Mutations in an antibody Fv against the thioesterase YigI

The target is the bacterial medium/long-chain acyl-CoA thioesterase YigI.

Target sequence: MDIVSRVQESFDRQTFLKSMGARLDTVEEGKVSIYLEKNENLTQQTGFLHAGVTTSIADSAAGYAALTMLPEGCEVLSIEFKVNLLRPAASDRFLATGRVIKAGKQVSVVEADVVDLDSGKQVLQFQGTMIAVNP

Starting Fv, numbered sequentially along each chain: VH: QVQLVQSGAEVKKPGASVKVSCKASGYTFTDYIMHWVRQAPGQGLEWMGRIDAEDGETKYAPRLQDRVTMTRDTSTSTVYMELSSLRSEDTAVYYCARQSVFSPVPRDVWGQGTTVTVSS VL: DVVMTQSPLSLPVTLGQPASISCKSSQSLQLYKGNNYLNWFQQRPGQSPRRLIYKGSNRDSGVPDRFSGSGSGTDFTLKISRVEAEDVGVYYCMQNLQLPFTFGQGTRLEIK

Predicted complex (target, then binder):
């Protein structure tokens, strides 16, 4: 199975991402992007996109980026991550891009950013550690 | 309540410059990009450019980029649009509009418009 | 630049009758197989523009339900099911997919 199909099949099973209306955008070795449009169910009390939403698509994009570097049959789990919320998510269109910094046999170091596509500005920076798990 | 209040009408001669102000109130000024749109008499709307109120970063329409300058003052919550080397074709109503006008989100916010007349 | 072409440019309408305005773009306004970044604005005489429709078909807050938007990709339509006297003005389509944002030429709606 090619990496695009592998990531797409896993993405399609993510009920949480489905409930947000998130869509897989690009899939390349070590790099995956996820697109999201704001809707009324994803906002915090002043009308910006909730930070949990931007964090979730960053985490997922980074995790899938790591998955593309692992053998078939492997899954990926997040061990830890840190996010910096750089700007309010005030507009409507967002793209999370995850990238592998270092692909180890079991542990991968990853990063991601979330960009507000309406303004061109980054709203979130993510760095994390992913672990490969075998069935 | 959210408001954008623009400076008053101006009459200018060809070759001069004009600086129109747009004062924001009722929201956090630095959270939004501000756009400028103009409308010549009897003509349609033309997007001129935008400025990010947070850091002052600008993007301009290519046909105006060598004559337009946008700035902001965060202490007064005000955006400025300056157009230099004025021509009779620059006679128009100039509007500021908050990013929500050009985003797929509810509630647009426009200034009331500033008439600039360029005549010899 | 994305060219936006409206038709008709002048639209005389009898009160209570439907009205329809076409907008065509020089390239697709659809992103990620989802939304169309096409907006409709109304400008009443002497007023600032007012957004009626965003994302091709969503009515903005406070817009009467007699206004509806439809279409996708490059072909879009604004419909008014029953024209009222307050609907007199100029209607513009506008794309916000990419900079520079661009407007159609405008359609002047008048009561005949």
């Amino acid at each position: 199975m090619d990496i695009v199909s592998r990531v797409q099949e896993s993405f399609d099973r993510q009920t949480f991402l489905k409930s947000m209306g998130a869509r897989l955008d690009t899939v390349e070795e070590g790099k995956v992007s996820i697109y999201l449009e704001k809707n009324e169910n994803l906002t915090q009390q002043t009308g910006f996109l909730h930070a949990g939403v931007t964090t979730s698509i960053a985490d997922s994009a980074a995790g899938y980026a790591a998955l593309t570097m692992l053998p078939e049959g492997c899954e990926v789990l997040s061990i830890e991550f840190k996010v910096n919320l750089l700007r309010p998510a005030a507009s409507d269109r967002f793209l999370a891009t995850g990238r592998v910094i270092k692909a180890g046999k079991q542990v991968s170091v990853v990063e991601a950013d979330v960009v507000d596509l309406d303004s061109g500005k980054q709203v979130l920076q993510f760095q994390g550690t992913m672990i490969a798990v075998n069935p | 309540q959210v408001q954008l209040v623009q400076s008053g009408a101006e009459v200018k001669k060809p070759g001069a410059s004009v600086k129109v102000s747009c004062k924001a109130s009722g929201y956090t000024f630095t959270d939004y990009i501000m756009h400028w749109v103009r409308q010549a008499p009897g003509q349609g709307l033309e997007w001129m450019g935008r400025i990010d109120a947070e850091d002052g970063e600008t993007k301009y329409a290519p046909r105006l980029q060598d004559r337009v300058t946008m700035t902001r003052d965060t202490s007064t919550s005000t955006v400025y649009m300056e157009l230099s080397s004025l021509r009779s074709e620059d006679t128009a109503v100039y509007y500021c509009a908050r990013q929500s006008v050009f985003s797929p989100v509810p509630r647009d916010v426009w200034g009331q418009g500033t008439t600039v007349t360029v005549s010899s | 630049d994305v060219v936006m072409t409206q038709s008709p440019l002048s639209l005389p309408v009898t009160l209570g009758q439907p009205a329809s305005i076409s907008c065509k773009s020089s390239q697709s306004l659809q992103l990620y197989k989802g939304n169309n970044y096409l907006n409709w604005f109304q400008q009443r005489p002497g007023q600032s523009p007012r957004r009626l429709i965003y994302k091709g078909s969503n009515r903005d807050s406070g817009v009467p339900d007699r206004f509806s938007g439809s279409g996708s990709g490059t072909d879009f339509t604004l419909k008014i099911s029953r024209v009222e006297a307050e609907d007199v003005g100029v209607y513009y389509c506008m794309q916000n997919l990419q900079l520079p944002f661009t407007f159609g030429q405008g359609t002047r709606l008048e009561i005949k």

All structures and binding changes here are computed predictions, not measurements.

Round 1. Q: Does Q to R at position 99 of VH make a stronger or a weaker candidate for binding? A: Stronger, the prediction suggests, and it becomes the reference. The starting design cannot be placed reliably on the target, whereas this variant can. R99, in CDR-H3, makes no consistent contact with the target, so its contacts do not explain the gain.

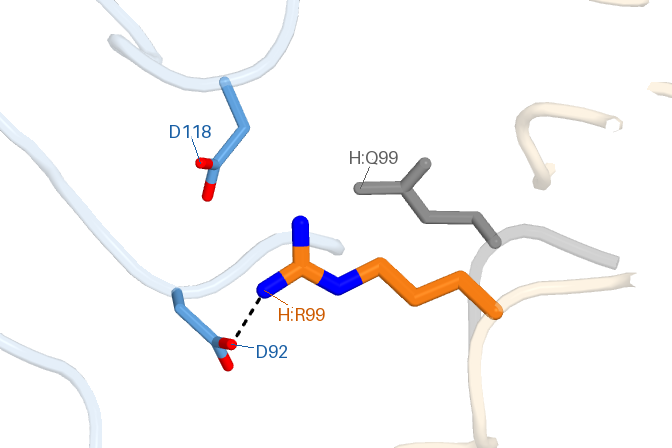
Q to R at VH position 99 with target D92 and D118, the old binder overlaid on the new pose (old side chain gray, new orange, target residues blue). These views use one predicted model apiece and draw its polar contacts as dashes; a bond that most other predictions lack is treated as absent in the text.

Round 2. Q: Would you keep or drop a variant with L to M at position 31 and G to Y at position 34 of VL? A: Drop it; predicted binding suffers badly. In the reference's CDR-L1, L31 rests against target Y35, and G34 grazes target R23 and E37. The variant has no reliable placement. A bulky ring may not fit where glycine sits, but neither mutation is tested alone.

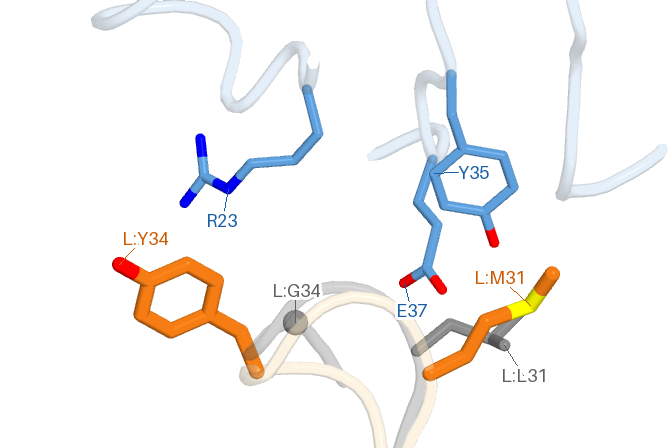
L to M at VL position 31 and G to Y at 34, with target R23, Y35 and E37.

Round 3. Q: Does binding survive R to F at position 107 of VH and L to D at position 97 of VL? A: Yes, and it is predicted to improve, so both mutations carry forward. In CDR-L3, D97 keeps leucine's backbone hydrogen bond to target R93 and adds a salt bridge to it. Position 107, in CDR-H3, has no stable target contact before or after. The pose shifts: VH R99 now lies against target D118 and bonds to its backbone, and VH F102 meets target P88. Meanwhile VH R50, VL Y32 and VL Y37 lose contacts with target D118, R23 and E37, respectively. Neither mutation can be credited separately.

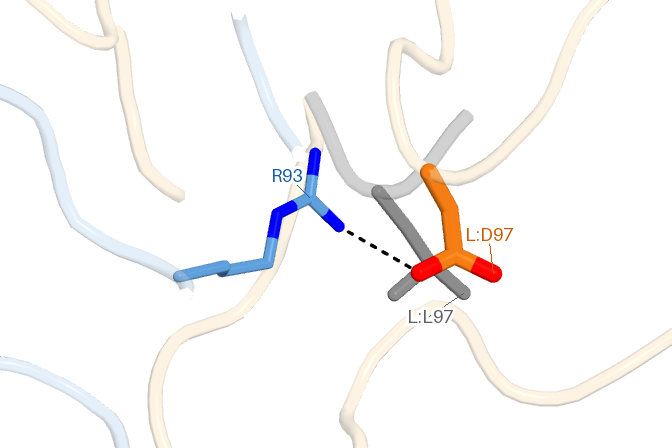
L to D at VL position 97, with target R93.

Round 4. Q: Does K to N at position 33 of VL enhance binding? A: Yes, it enhances modelled binding and joins the reference. K33, in CDR-L1, has no lasting target contact. N33 nestles against target E37, makes a backbone hydrogen bond to it, and bonds to the backbone of target K38. VL Y37 also gains a hydrogen bond to target D92. A short, neutral amide probably fits beside this stretch of backbone better than a long, charged lysine.

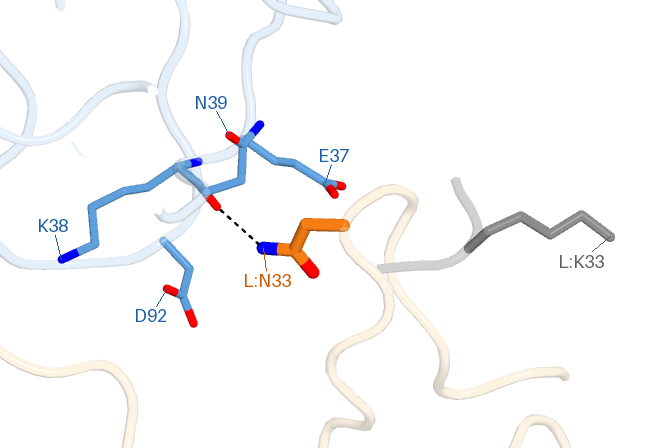
K to N at VL position 33 with target E37, K38, N39 and D92, the old binder overlaid on the new pose.

Round 5. Q: Would E to Y at position 54 of VH compromise the binder's hold? A: Yes, the predicted hold weakens, and the reference stands. E54, in CDR-H2, forms salt bridges with target R87 and K121, while tyrosine only brushes R87. Hydrogen bonds from VL N33 and Y37 are also lost. Those basic target residues seem to want an acid at position 54, and a new bridge from VH E57 to target K121 does not make up the difference.

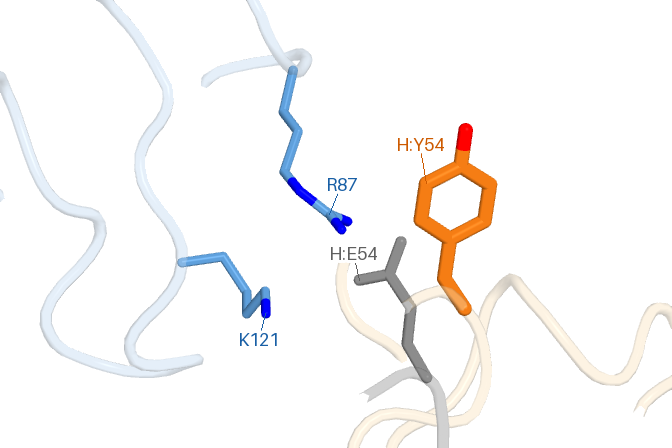
E to Y at VH position 54, with target R87 and K121.

Round 6. Q: Tighter or looser binding after R to Q at position 99 of VH and Y to S at position 32 of VL? A: Looser, as computed, so neither is kept. Q99 only skims target D118, losing arginine's packing and its bond to the backbone. In CDR-L1, S32 hydrogen-bonds to target E37 but gives up the ring's packing across target R23, Y35 and E37. Either loss could be responsible.

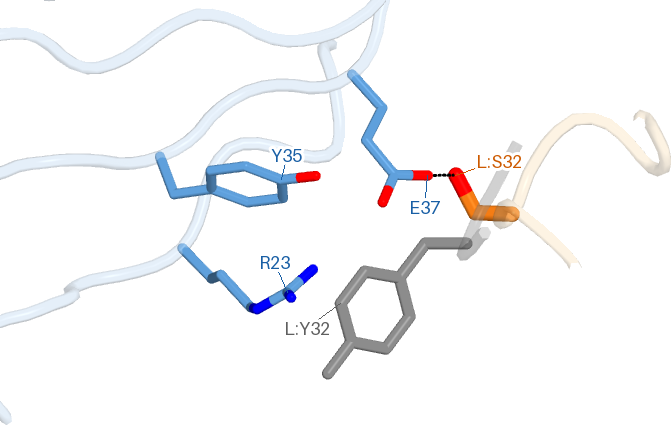
Y to S at VL position 32, with target R23, Y35 and E37.

Round 7. Q: Is a variant with F to Y at position 102 of VH a stronger or a weaker candidate? A: Neither; its predicted binding seems equivalent, and the reference is unchanged. Either ring at this CDR-H3 position sits against target loop residues P88 and A90, and the added hydroxyl finds no evident partner.

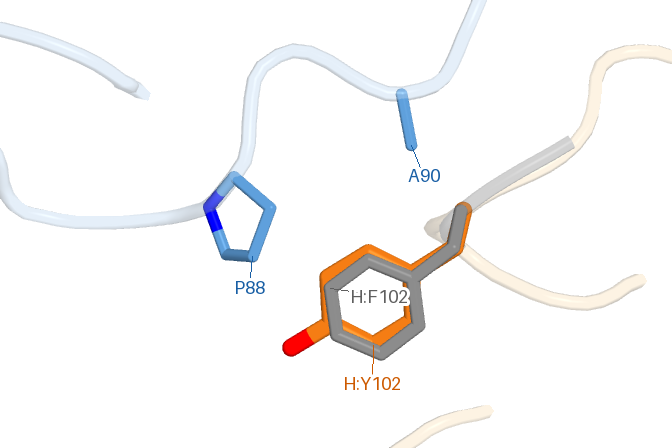
F to Y at VH position 102, with target P88 and A90.

Round 8. Q: Would you keep or drop E to A at position 57 together with F to Y at position 102, both in VH? A: Keep them; predicted binding improves, and this is the new reference. Y102 covers target P88 and A90 as F102 does, and neither E57 nor A57, in CDR-H2, holds a target contact. Since Y102 alone makes little difference, the gain probably comes from A57, alone or in combination. The effect may be indirect, as VH R50 regains its hydrogen bond to the backbone of target D118.

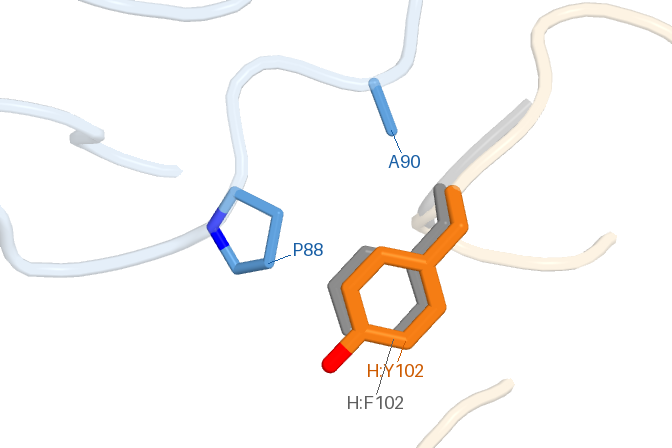
F to Y at VH position 102 in the paired variant, with target P88 and A90.

Round 9. Q: Does binding survive Y to H at position 32 and Y to P at position 37 of VL intact? A: No, it is predicted to weaken sharply, and the reference stays. Y32 spans target R23, Y35 and E37. Y37, also in CDR-L1, lies against target D92 and R93 and hydrogen-bonds to target D92 and D118. The variant finds no dependable pose. Proline cannot supply those bonds and may distort the loop, though the histidine could contribute too.

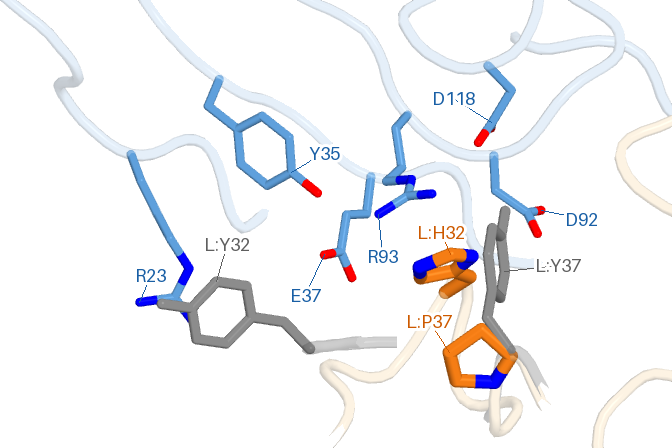
Y to H at VL position 32 and Y to P at 37, overlaid on the reference pose, with target R23, Y35, E37, D92, R93 and D118.

Round 10. Q: Does Y to S at position 32 of VL, on its own, enhance binding? A: No, it reduces computed binding and is set aside. Serine keeps the backbone hydrogen bond to target E37 and adds a side-chain bond, but the packing against target R23, Y35 and E37 disappears. Neighbouring VL N33 also lets go of E37. Broad coverage of this strand surface appears to be worth more than the added hydrogen bond.

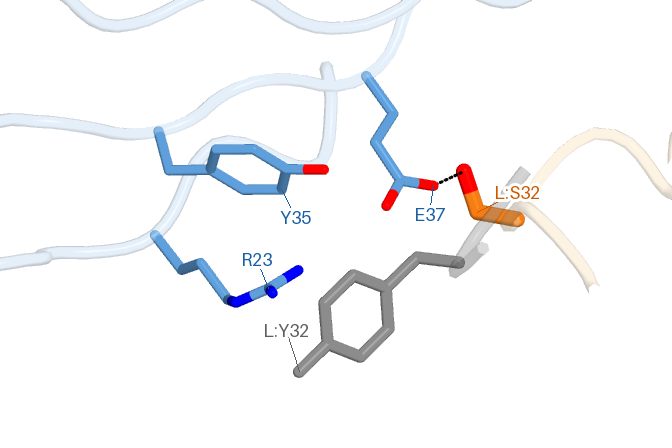
Y to S at VL position 32 alone, with target R23, Y35 and E37.

Round 11. Q: Would Y to K at position 37 of VL compromise the hold? A: Unlikely; the modelled hold stays about the same, and the reference retains Y37. Lysine replaces tyrosine's hydrogen bonds to target D92 and D118 with salt bridges. However, it loses the ring's packing and puts a positive charge near target R93, while VH D55 loses its bridge to target K121. The gains and losses plausibly cancel.

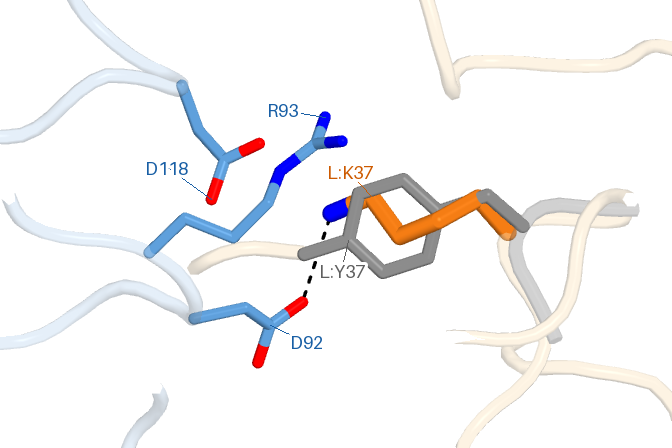
Y to K at VL position 37, with target D92, R93 and D118.

Round 12. Q: Tighter or looser after E to K at position 54 of VH? A: Far looser in the prediction, so E54 stays. The salt bridges to target R87 and K121 vanish, lysine finds no stable partner, and the binder adopts a different pose. Repulsion from that basic pair is the likely cause.

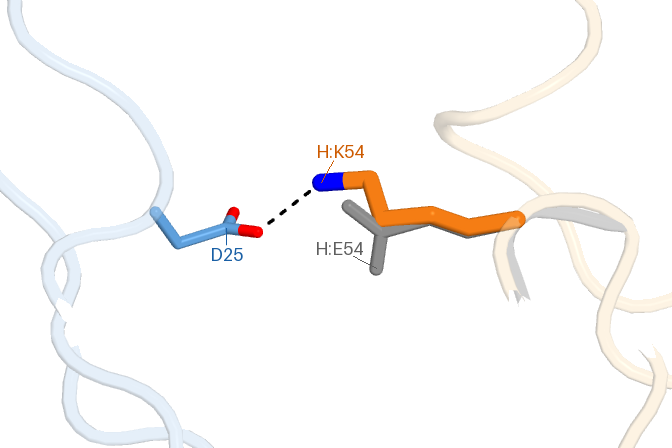
E to K at VH position 54 with target D25, the old binder overlaid on the new pose.

Round 13. Q: Does E to Q at position 54 of VH give a stronger or a weaker candidate? A: Weaker, by prediction, and it is not carried forward. Glutamine still reaches target R87 and K121, but through hydrogen bonds instead of salt bridges, and VL N35 loses its bond to target D92. Because glutamine is nearly glutamate's shape, this points to the charge itself, in agreement with the tyrosine and lysine results.

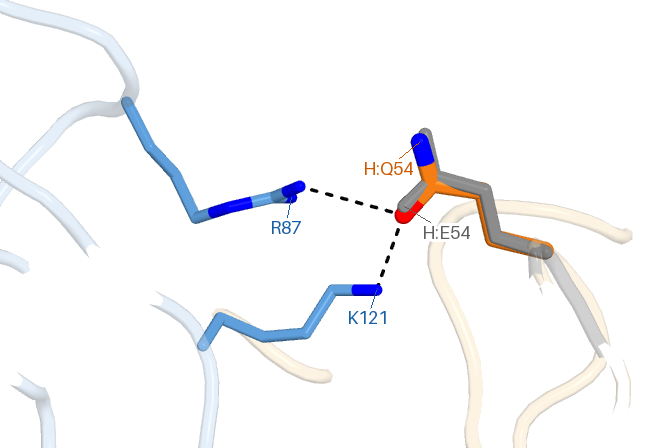
E to Q at VH position 54, with target R87 and K121.

Round 14. Q: Would you keep or drop R to G at position 99 of VH with Y to L at position 32 of VL? A: Drop them; expected binding suffers greatly. Glycine loses arginine's packing against target D118 and S119 and its bond to the D118 backbone. L32 still contacts target R23 and E37 but no longer covers target Y35. VL N33 and N35 lose contacts too. Both mutations may cost something, but their shares cannot be separated.

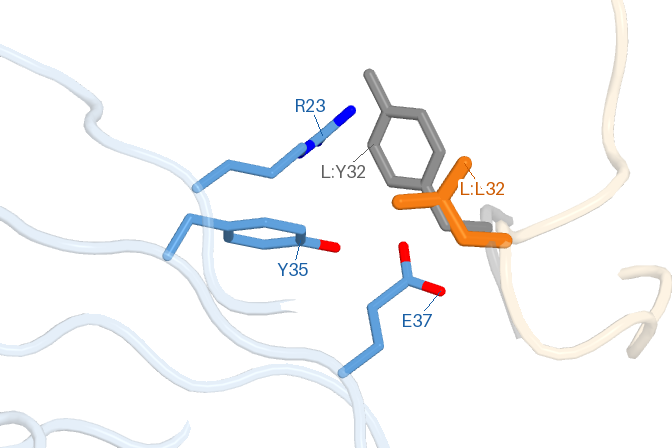
Y to L at VL position 32, with target R23, Y35 and E37.

Round 15. Q: Does binding survive D to L at position 97 of VL intact? A: Yes, essentially intact as modelled, and the reference keeps D97. Leucine loses the salt bridge to target R93 but preserves the backbone hydrogen bond. The bridge therefore seems dispensable here. This hints that VH F107 matters in round 3, although that mutation is never tested alone.

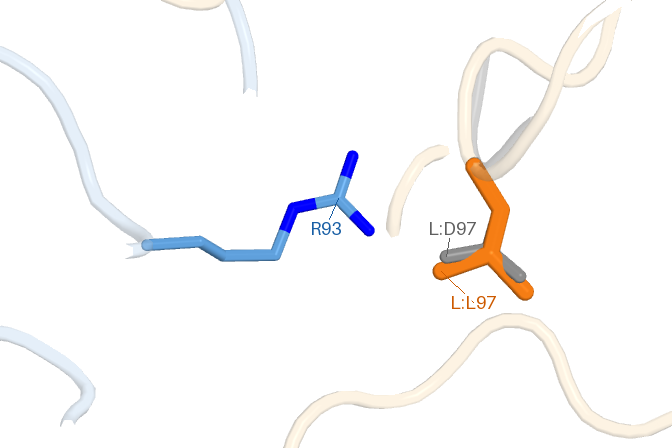
D to L at VL position 97, with target R93.

The best design overall is the reference from round 8, predicted to bind far better than the start and with a confidently modelled interface. It carries A57, R99, Y102 and F107 in VH, and N33 and D97 in VL.

Final sequence: VH: QVQLVQSGAEVKKPGASVKVSCKASGYTFTDYIMHWVRQAPGQGLEWMGRIDAEDGATKYAPRLQDRVTMTRDTSTSTVYMELSSLRSEDTAVYYCARRSVYSPVPFDVWGQGTTVTVSS VL: DVVMTQSPLSLPVTLGQPASISCKSSQSLQLYNGNNYLNWFQQRPGQSPRRLIYKGSNRDSGVPDRFSGSGSGTDFTLKISRVEAEDVGVYYCMQNDQLPFTFGQGTRLEIK

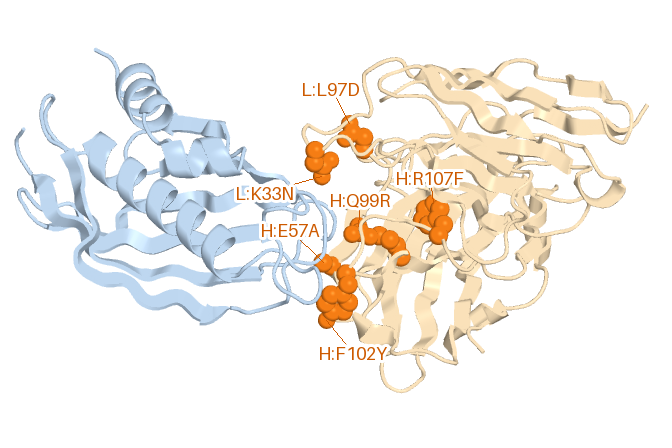
The final complex, with the target pale blue, the binder pale orange and side chains that differ from the start as orange spheres.

On VH, the predictions favor an acid at position 54 facing target R87 and K121, with VH D52 and D55 also pairing with K121. They favor arginine at 99 against target D118, and accept either F or Y at 102 over target P88 and A90. A57 and F107 accompany gains without steadily touching the target, so any benefit is probably indirect.

On VL, they favor tyrosine at 32 across target R23, Y35 and E37, and asparagine at 33 beside target E37 and K38. Position 37 suits a side chain that can bond to target D92 and D118, whether Y or K. Position 97 binds target R93 through a backbone hydrogen bond and tolerates D or L.

The predictions argue against neutralizing or reversing the charge at VH 54 and against shrinking VL 32 to serine. With less certainty, because these mutations come only in pairs, they also discourage glycine at VH 99, a bulky residue at VL 34 and proline at VL 37.